Molecular recognition of a Ferrimonas cysteine hydrolase by a minibinder

The target is a cysteine hydrolase from Ferrimonas, or possibly one domain of it. Its sequence is: MQALMIIDMQNDFVDRQGKARVTQAEHTVTAIRQLLQYWRDQHWPIIHVVRSHSADGSDSERFRRHAPVCVEGSWGAQPFPLLEPIDNEKVIIKRRFSAFFETDLNQWLNEDKIDHIVVTGTQLPNCIRGTVADALYRDLRVTVVTDACSANSSVIAEANLFDMESMGAQLAHSNNLVDTESVAKRATSPMVQ

The site consists of a helix face, the loops beside it and part of the C-terminal region. Against it lies a helical minibinder of 63 residues, whose starting sequence is: RRRFSDDDDDVFDELMDALIEFYKDNDDFDDDLIQYALDVLADDDADEDEFESVLERLREKMR

A model of the two together, with the target as the first chain:
Amino acid sequence: MQALMIIDMQNDFVDRQGKARVTQAEHTVTAIRQLLQYWRDQHWPIIHVVRSHSADGSDSERFRRHAPVCVEGSWGAQPFPLLEPIDNEKVIIKRRFSAFFETDLNQWLNEDKIDHIVVTGTQLPNCIRGTVADALYRDLRVTVVTDACSANSSVIAEANLFDMESMGAQLAHSNNLVDTESVAKRATSPMVQ
Amino acid sequence: RRRFSDDDDDVFDELMDALIEFYKDNDDFDDDLIQYALDVLADDDADEDEFESVLERLREKMR
């Protein structure tokens, strides 16, 4: 069973006024929203991975302790509009790059018999890469959605996508995951061609 | 020179802002307009006429 994973699509990372804005993140919102709607329509599992940190920096990475991001209760910690979790969707709260580090993600995946994660969100060189690496160590199938993941430049994005594919992840575009062919397979009259 | 910015990010930002504002005011109906705006934002080949059309529709629907 395959789960859609949306990593760190929070105002601090996505919004132009965010404390740690990832330059290309806002441009992925449309692809992520289309996948999210498709997964909801299929009743397939959805995982929202979010950062949450205390304002005093005590639980932040060493390099962020003086300027914490996604501070609990702040606007910056909130999901970017269009991407809010709904009932029956899993929310994983993390304080480090990997969604597996000191979270219940691995236990939850096992309980729901999820063996394939479809990864979207931000940022390719850190939160996505760390999560993908940890998933591959657990023999999960990993698909990284190239138009639904972002970095601060195309050069950074391409290098990290190449490396993750070399580690055993699969790459896909969002259009390949929303299969209009399965609509036609239901023997529906072909009215749109 | 030009009257308008030739930066594609400025046009994208304007439509995204209008969409977000509309979405916040109307989270439960007119999903077709939201989807149309998302499709235009995702289309690298969309022209200025298409962006202006969506912007006008979003702004007309807001109070």

The binder's first helix rests on target Glu26 and His27 and on a largely nonpolar loop patch formed by Phe80, Pro81 and Leu82. Its second helix meets target Thr30, Arg33 and Gln34. All structures and binding effects described here come from computation, and none has been measured. Each step mutates the current lead, the best design up to that point, and is compared with it.

The first step, I20A, shortens binder Ile20, which lies against target Phe80, Pro81 and Leu82. The variant is much less likely to bind, by the model, and cannot be placed reliably on the target. Alanine is probably too small to cover this nonpolar patch.

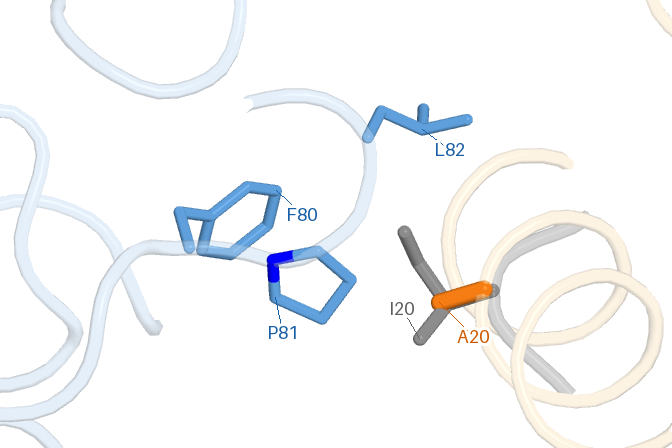
I20A overlaid on the earlier pose, with the old side chain gray, the new one orange and target Phe80, Pro81 and Leu82 blue. The close-ups each come from a single predicted structure, whose polar contacts are dashed; the text follows the consensus of the predictions, so the two can differ.

The second step combines M16K and Y23F in the first helix. Binder Met16 touches target Glu26, while Tyr23 lies along target Pro81, Leu82 and Glu84 and hydrogen-bonds to that glutamate. The predicted effect is strongly negative, and no dependable complex emerges. Losing the tyrosine hydroxyl could be responsible, as could bringing a charge into the interface.

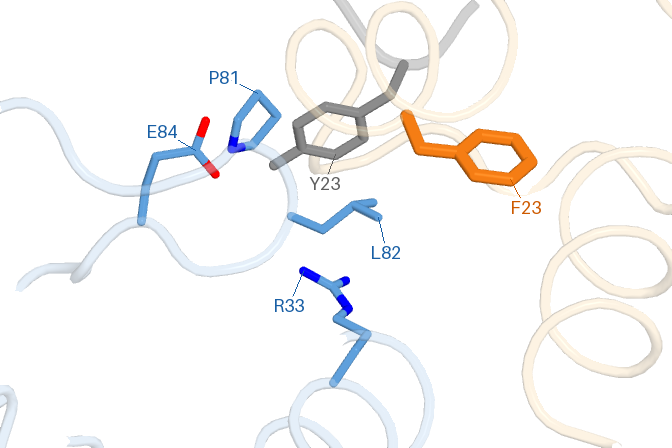
Y23F superimposed on the earlier pose, with target Arg33, Pro81, Leu82 and Glu84.

Next, A42F enlarges Ala42 of the binder's second helix, which only grazes target Thr30. This design ranks lower, and its position on the target is uncertain. There may be too little room here for a phenyl ring.

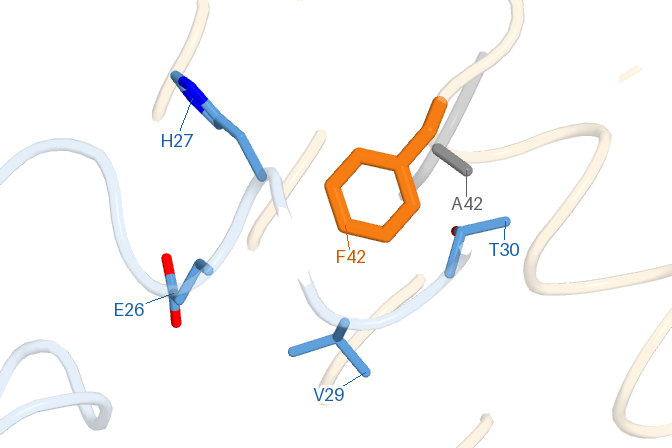
A42F with target Glu26, His27, Val29 and Thr30.

The fourth step pairs D17Q with I20Y. Binder Asp17 forms a salt bridge with target Arg16 but also sits near the negative Glu26, and binder Ile20 covers the loop patch. The modelled interaction gets weaker, with no clear binding geometry. Glutamine would give up the salt bridge along with the repulsion, and tyrosine may fit the patch poorly, so either mutation could account for the loss.

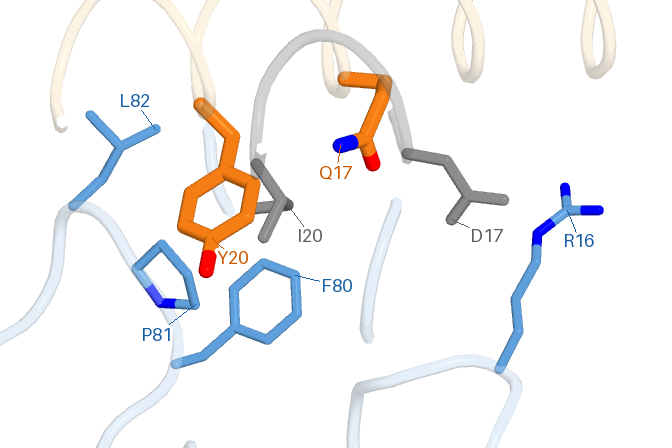
I20Y and D17Q with target Arg16, Phe80, Pro81 and Leu82.

D9H and L19F follow, both in the first helix. Binder Asp9 has no persistent partner on the target, and Leu19 just reaches target Leu82. The variant is predicted to bind more weakly, and its contacts cannot be assigned. Crowding by the larger ring is one possibility, although removing an aspartate near the start of a helix could also matter.

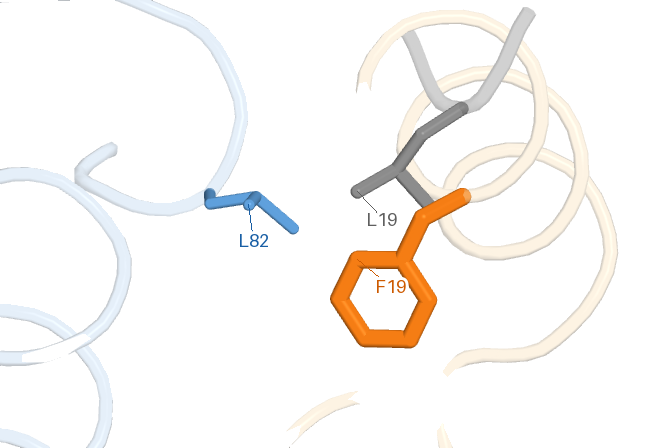
L19F with target Leu82.

The sixth step introduces M16F and Q35W. Binder Met16 rests against target Glu26, and Gln35, in the second helix, brushes target Gln34. The modelled interaction gets stronger, and this design becomes the current lead. Binder Phe16 keeps the contact with target Glu26 and extends to Val29, Thr30 and Phe80. Binder Trp35 lies against target Arg33, Gln37 and Arg186, and binder Phe29 now touches Arg33 too. The ring at position 16 plausibly fills space between the target's helix and loop, but the gain belongs to the pair of mutations.

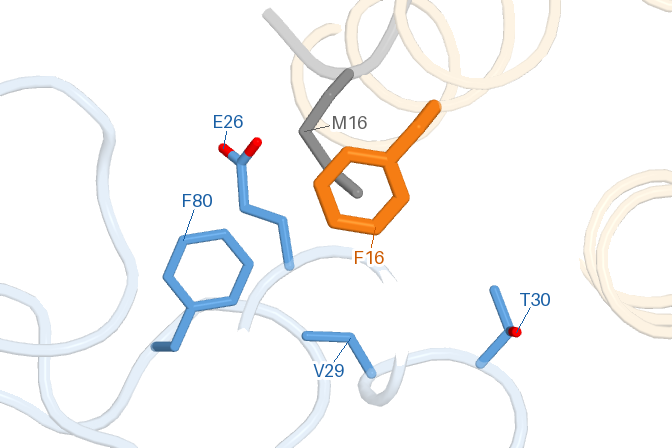
M16F with target Glu26, Val29, Thr30 and Phe80.

In the seventh step, Y23T replaces the binder ring that spans target Pro81, Leu82 and Glu84, while D32E lengthens an aspartate at the fringe of target Pro190 and Met191. The result ranks far lower and has no trustworthy placement. Threonine probably cannot reproduce either the tyrosine's packing or its reach to Glu84, though D32E may contribute.

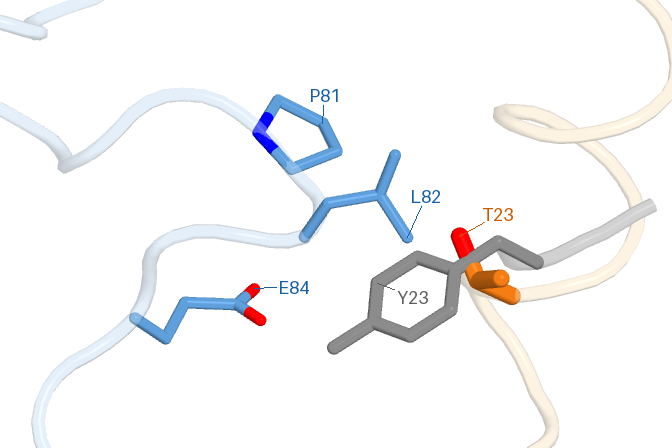
Y23T with target Pro81, Leu82 and Glu84.

F12N then puts a small amide in place of Phe12, which leans from the binder's first helix onto target His27. Predicted binding is essentially unchanged, and the mutation is not kept. Asn12 makes no lasting contact, and binder Asp13 loses its hydrogen bond to His27. These interactions apparently add little in their present form.

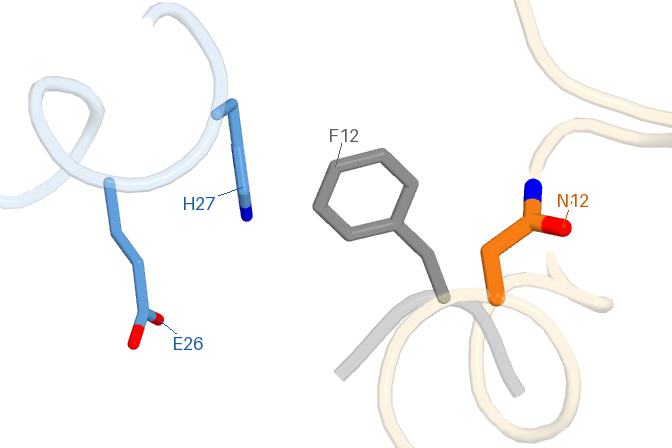
F12N with target Glu26 and His27.

The ninth step makes L33F and L38V in the second helix. Binder Leu33 skims target Met191, whereas Leu38 sits on target Thr30 and Arg33. The design ranks about level with the current lead, which stays. Phe33 finds no steady partner, Val38 preserves the leucine's contacts, and binder Ala42 settles against Thr30. A smaller nonpolar side chain seems sufficient at position 38.

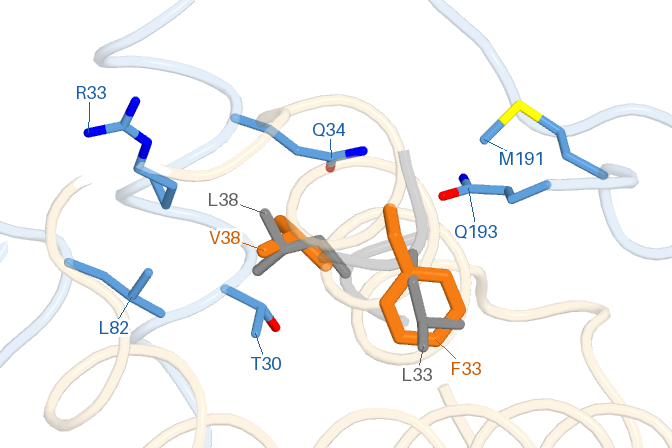
L38V and L33F with target Thr30, Arg33, Gln34 and Met191 among the residues drawn.

The tenth step, L33M with L38G, alters the same binder leucines, the first near target Met191 and the second on Thr30 and Arg33. The predicted effect is neutral, and neither mutation is retained. Met33 has no regular contact and Gly38 only grazes target Thr30 and Gln34, but the binder shifts. Its Asp31 gains a salt bridge to target Arg33, its Ile34 meets Leu82 and its Trp35 meets Gln34, while its Asp17 moves away from Glu26. In exchange, binder Asp13 and Ile20 lose their respective contacts with target His27 and Phe80. The rearrangement may compensate for the missing side chain.

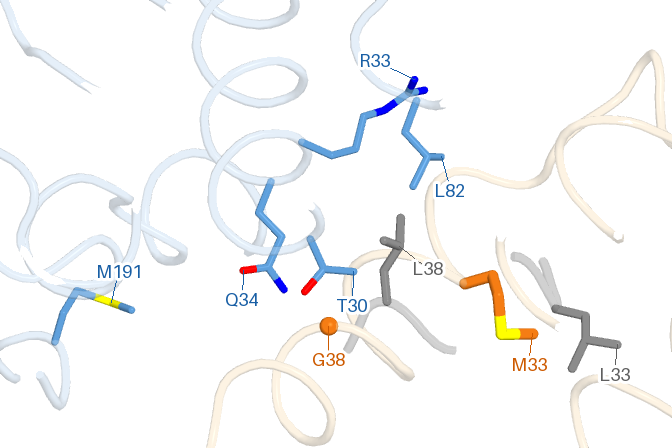
L38G and L33M with target Thr30, Arg33, Gln34, Leu82 and Met191.

D44I changes a binder loop aspartate that has no consistent contact with the target. The variant is predicted to bind far more weakly, and its bound arrangement is unresolved. The contacts do not explain this. Aspartate often stabilizes turns that suit a branched isoleucine poorly, so the cause may lie in the binder's own shape.

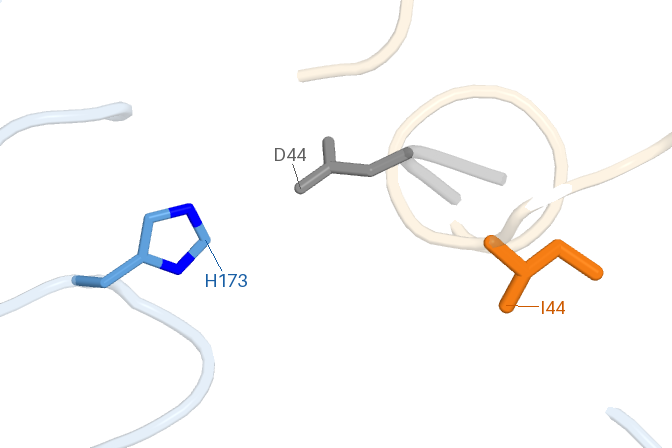
D44I overlaid on the earlier pose, with target His173.

The twelfth step, F12W, exchanges the binder's phenyl ring on target His27 for an indole. This design is more likely to bind, by the model, and becomes the current lead. Trp12 has the same partner, His27. Since asparagine costs little here, a reasonable inference is that phenylalanine makes only marginal use of a surface that the broader ring covers more effectively.

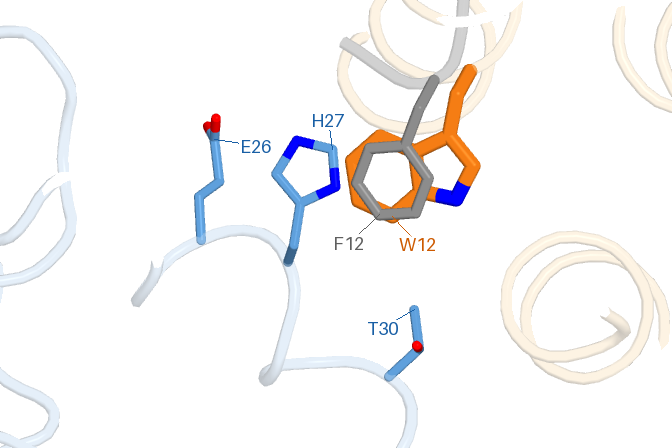
F12W with target Glu26, His27 and Thr30.

The thirteenth step joins W35A to L38V. Binder Trp35 contacts target Arg33, Gln37 and Arg186, and Leu38 contacts target Thr30 and Arg33. The predicted effect is positive, and both mutations are carried forward. Ala35 no longer engages the target, Val38 holds the leucine's partners, and binder Ala42 now presses on target Thr30 and Gln34. Less bulk may let the second helix seat more closely. Neither mutation is tested alone, but the extensive tryptophan contacts are evidently dispensable.

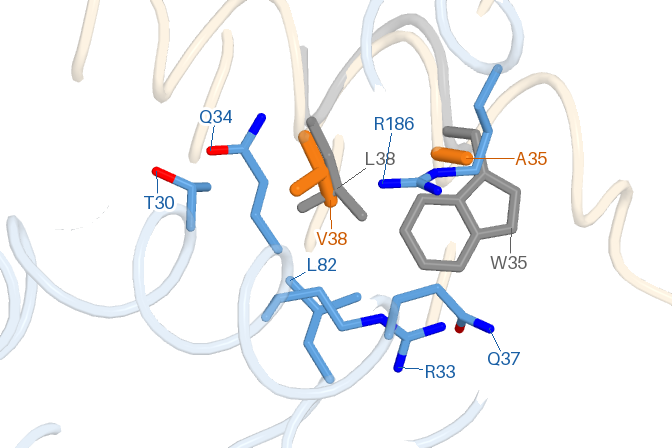
L38V and W35A with target Thr30, Arg33, Gln34, Gln37, Leu82 and Arg186.

V38Q next substitutes an amide for the binder valine on target Thr30 and Arg33. The modelled interaction gets much weaker, leaving no well-defined complex. Leucine, valine and even glycine are accommodated here in other designs, so the likely difficulty is burying a polar group without suitable hydrogen-bond partners.

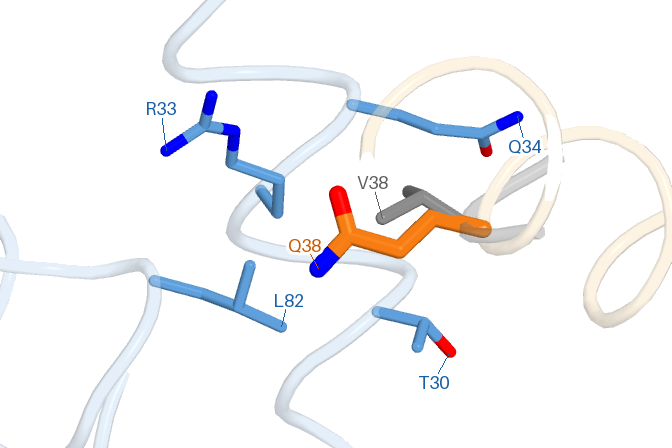
V38Q superimposed on the earlier pose, with target Thr30, Arg33, Gln34 and Leu82.

The fifteenth step combines R1A and D39N. Arg1, at the binder's terminus, has no stable target contact, while Asp39 in its second helix hydrogen-bonds to target Gln34. The ranking hardly moves, and the current lead stands. Asn39 retains the hydrogen bond and also touches target Ala187, which suggests that this position does not need a charge.

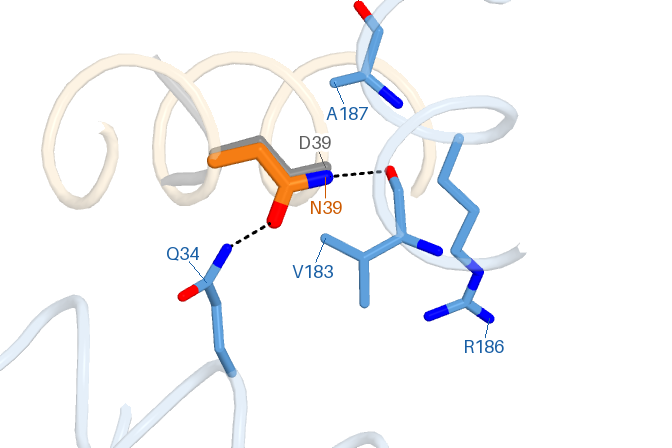
D39N with target Gln34, Val183, Arg186 and Ala187.

L15A trims Leu15, a residue of the binder's first helix with no sustained target contact. The variant is predicted to bind more tightly and becomes the current lead. Ala15 does not engage the target either, but binder Leu41 gains a backbone hydrogen bond to target Thr30, and binder Asp44 gains a hydrogen bond to target His173. The effect appears indirect, perhaps through an adjustment in how the binder's helices fit together.

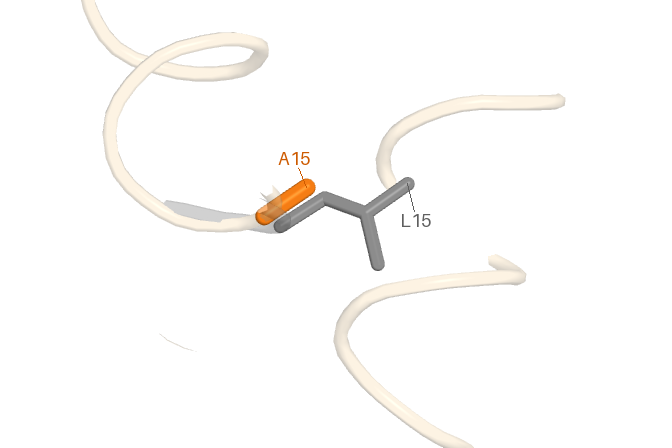
L15A, with no target residue near enough to be drawn.

This design is the best overall and ranks far higher than the start, with a confidently predicted interface. It carries F12W, L15A, M16F, Q35A (by way of tryptophan) and L38V, and its sequence is: RRRFSDDDDDVWDEAFDALIEFYKDNDDFDDDLIAYAVDVLADDDADEDEFESVLERLREKMR

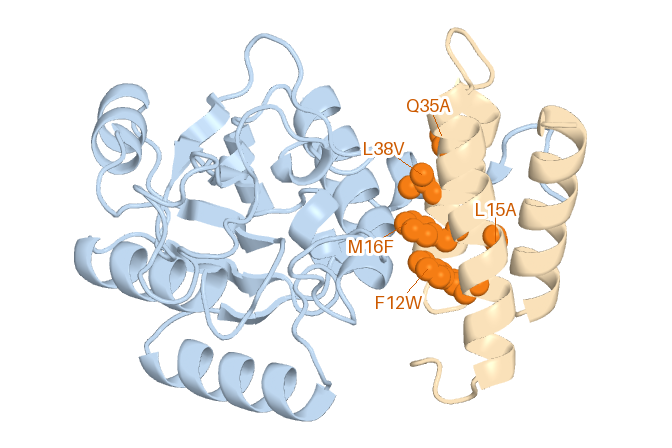
The final complex, with the target pale blue, the binder pale orange and the side chains that differ from the start as orange spheres.

The predictions favor a binder whose first helix presents large, mostly nonpolar side chains: Trp12 on target His27, Phe16 between the target helix and Phe80, Ile20 across the loop patch, and Tyr23 reaching Glu84. On the second helix they favor compact residues, with Val38 and Ala42 against the target face bearing Thr30, Arg33 and Gln34, and alanine sufficing at position 35. Alanine is also preferred to leucine at position 15, outside the interface. Polar links surround this packing, from binder Asp17 to target Arg16, from an aspartate or asparagine at position 39 to target Gln34, and from binder Asp44 to target His173.

The clearest things to avoid in the binder, by the model, are alanine at position 20, glutamine at 38, phenylalanine at 42 and isoleucine at 44. Replacing Tyr23 also looks unfavorable, as do lysine at 16 and aromatic rings at 19 or 20, although that evidence comes only from paired mutations.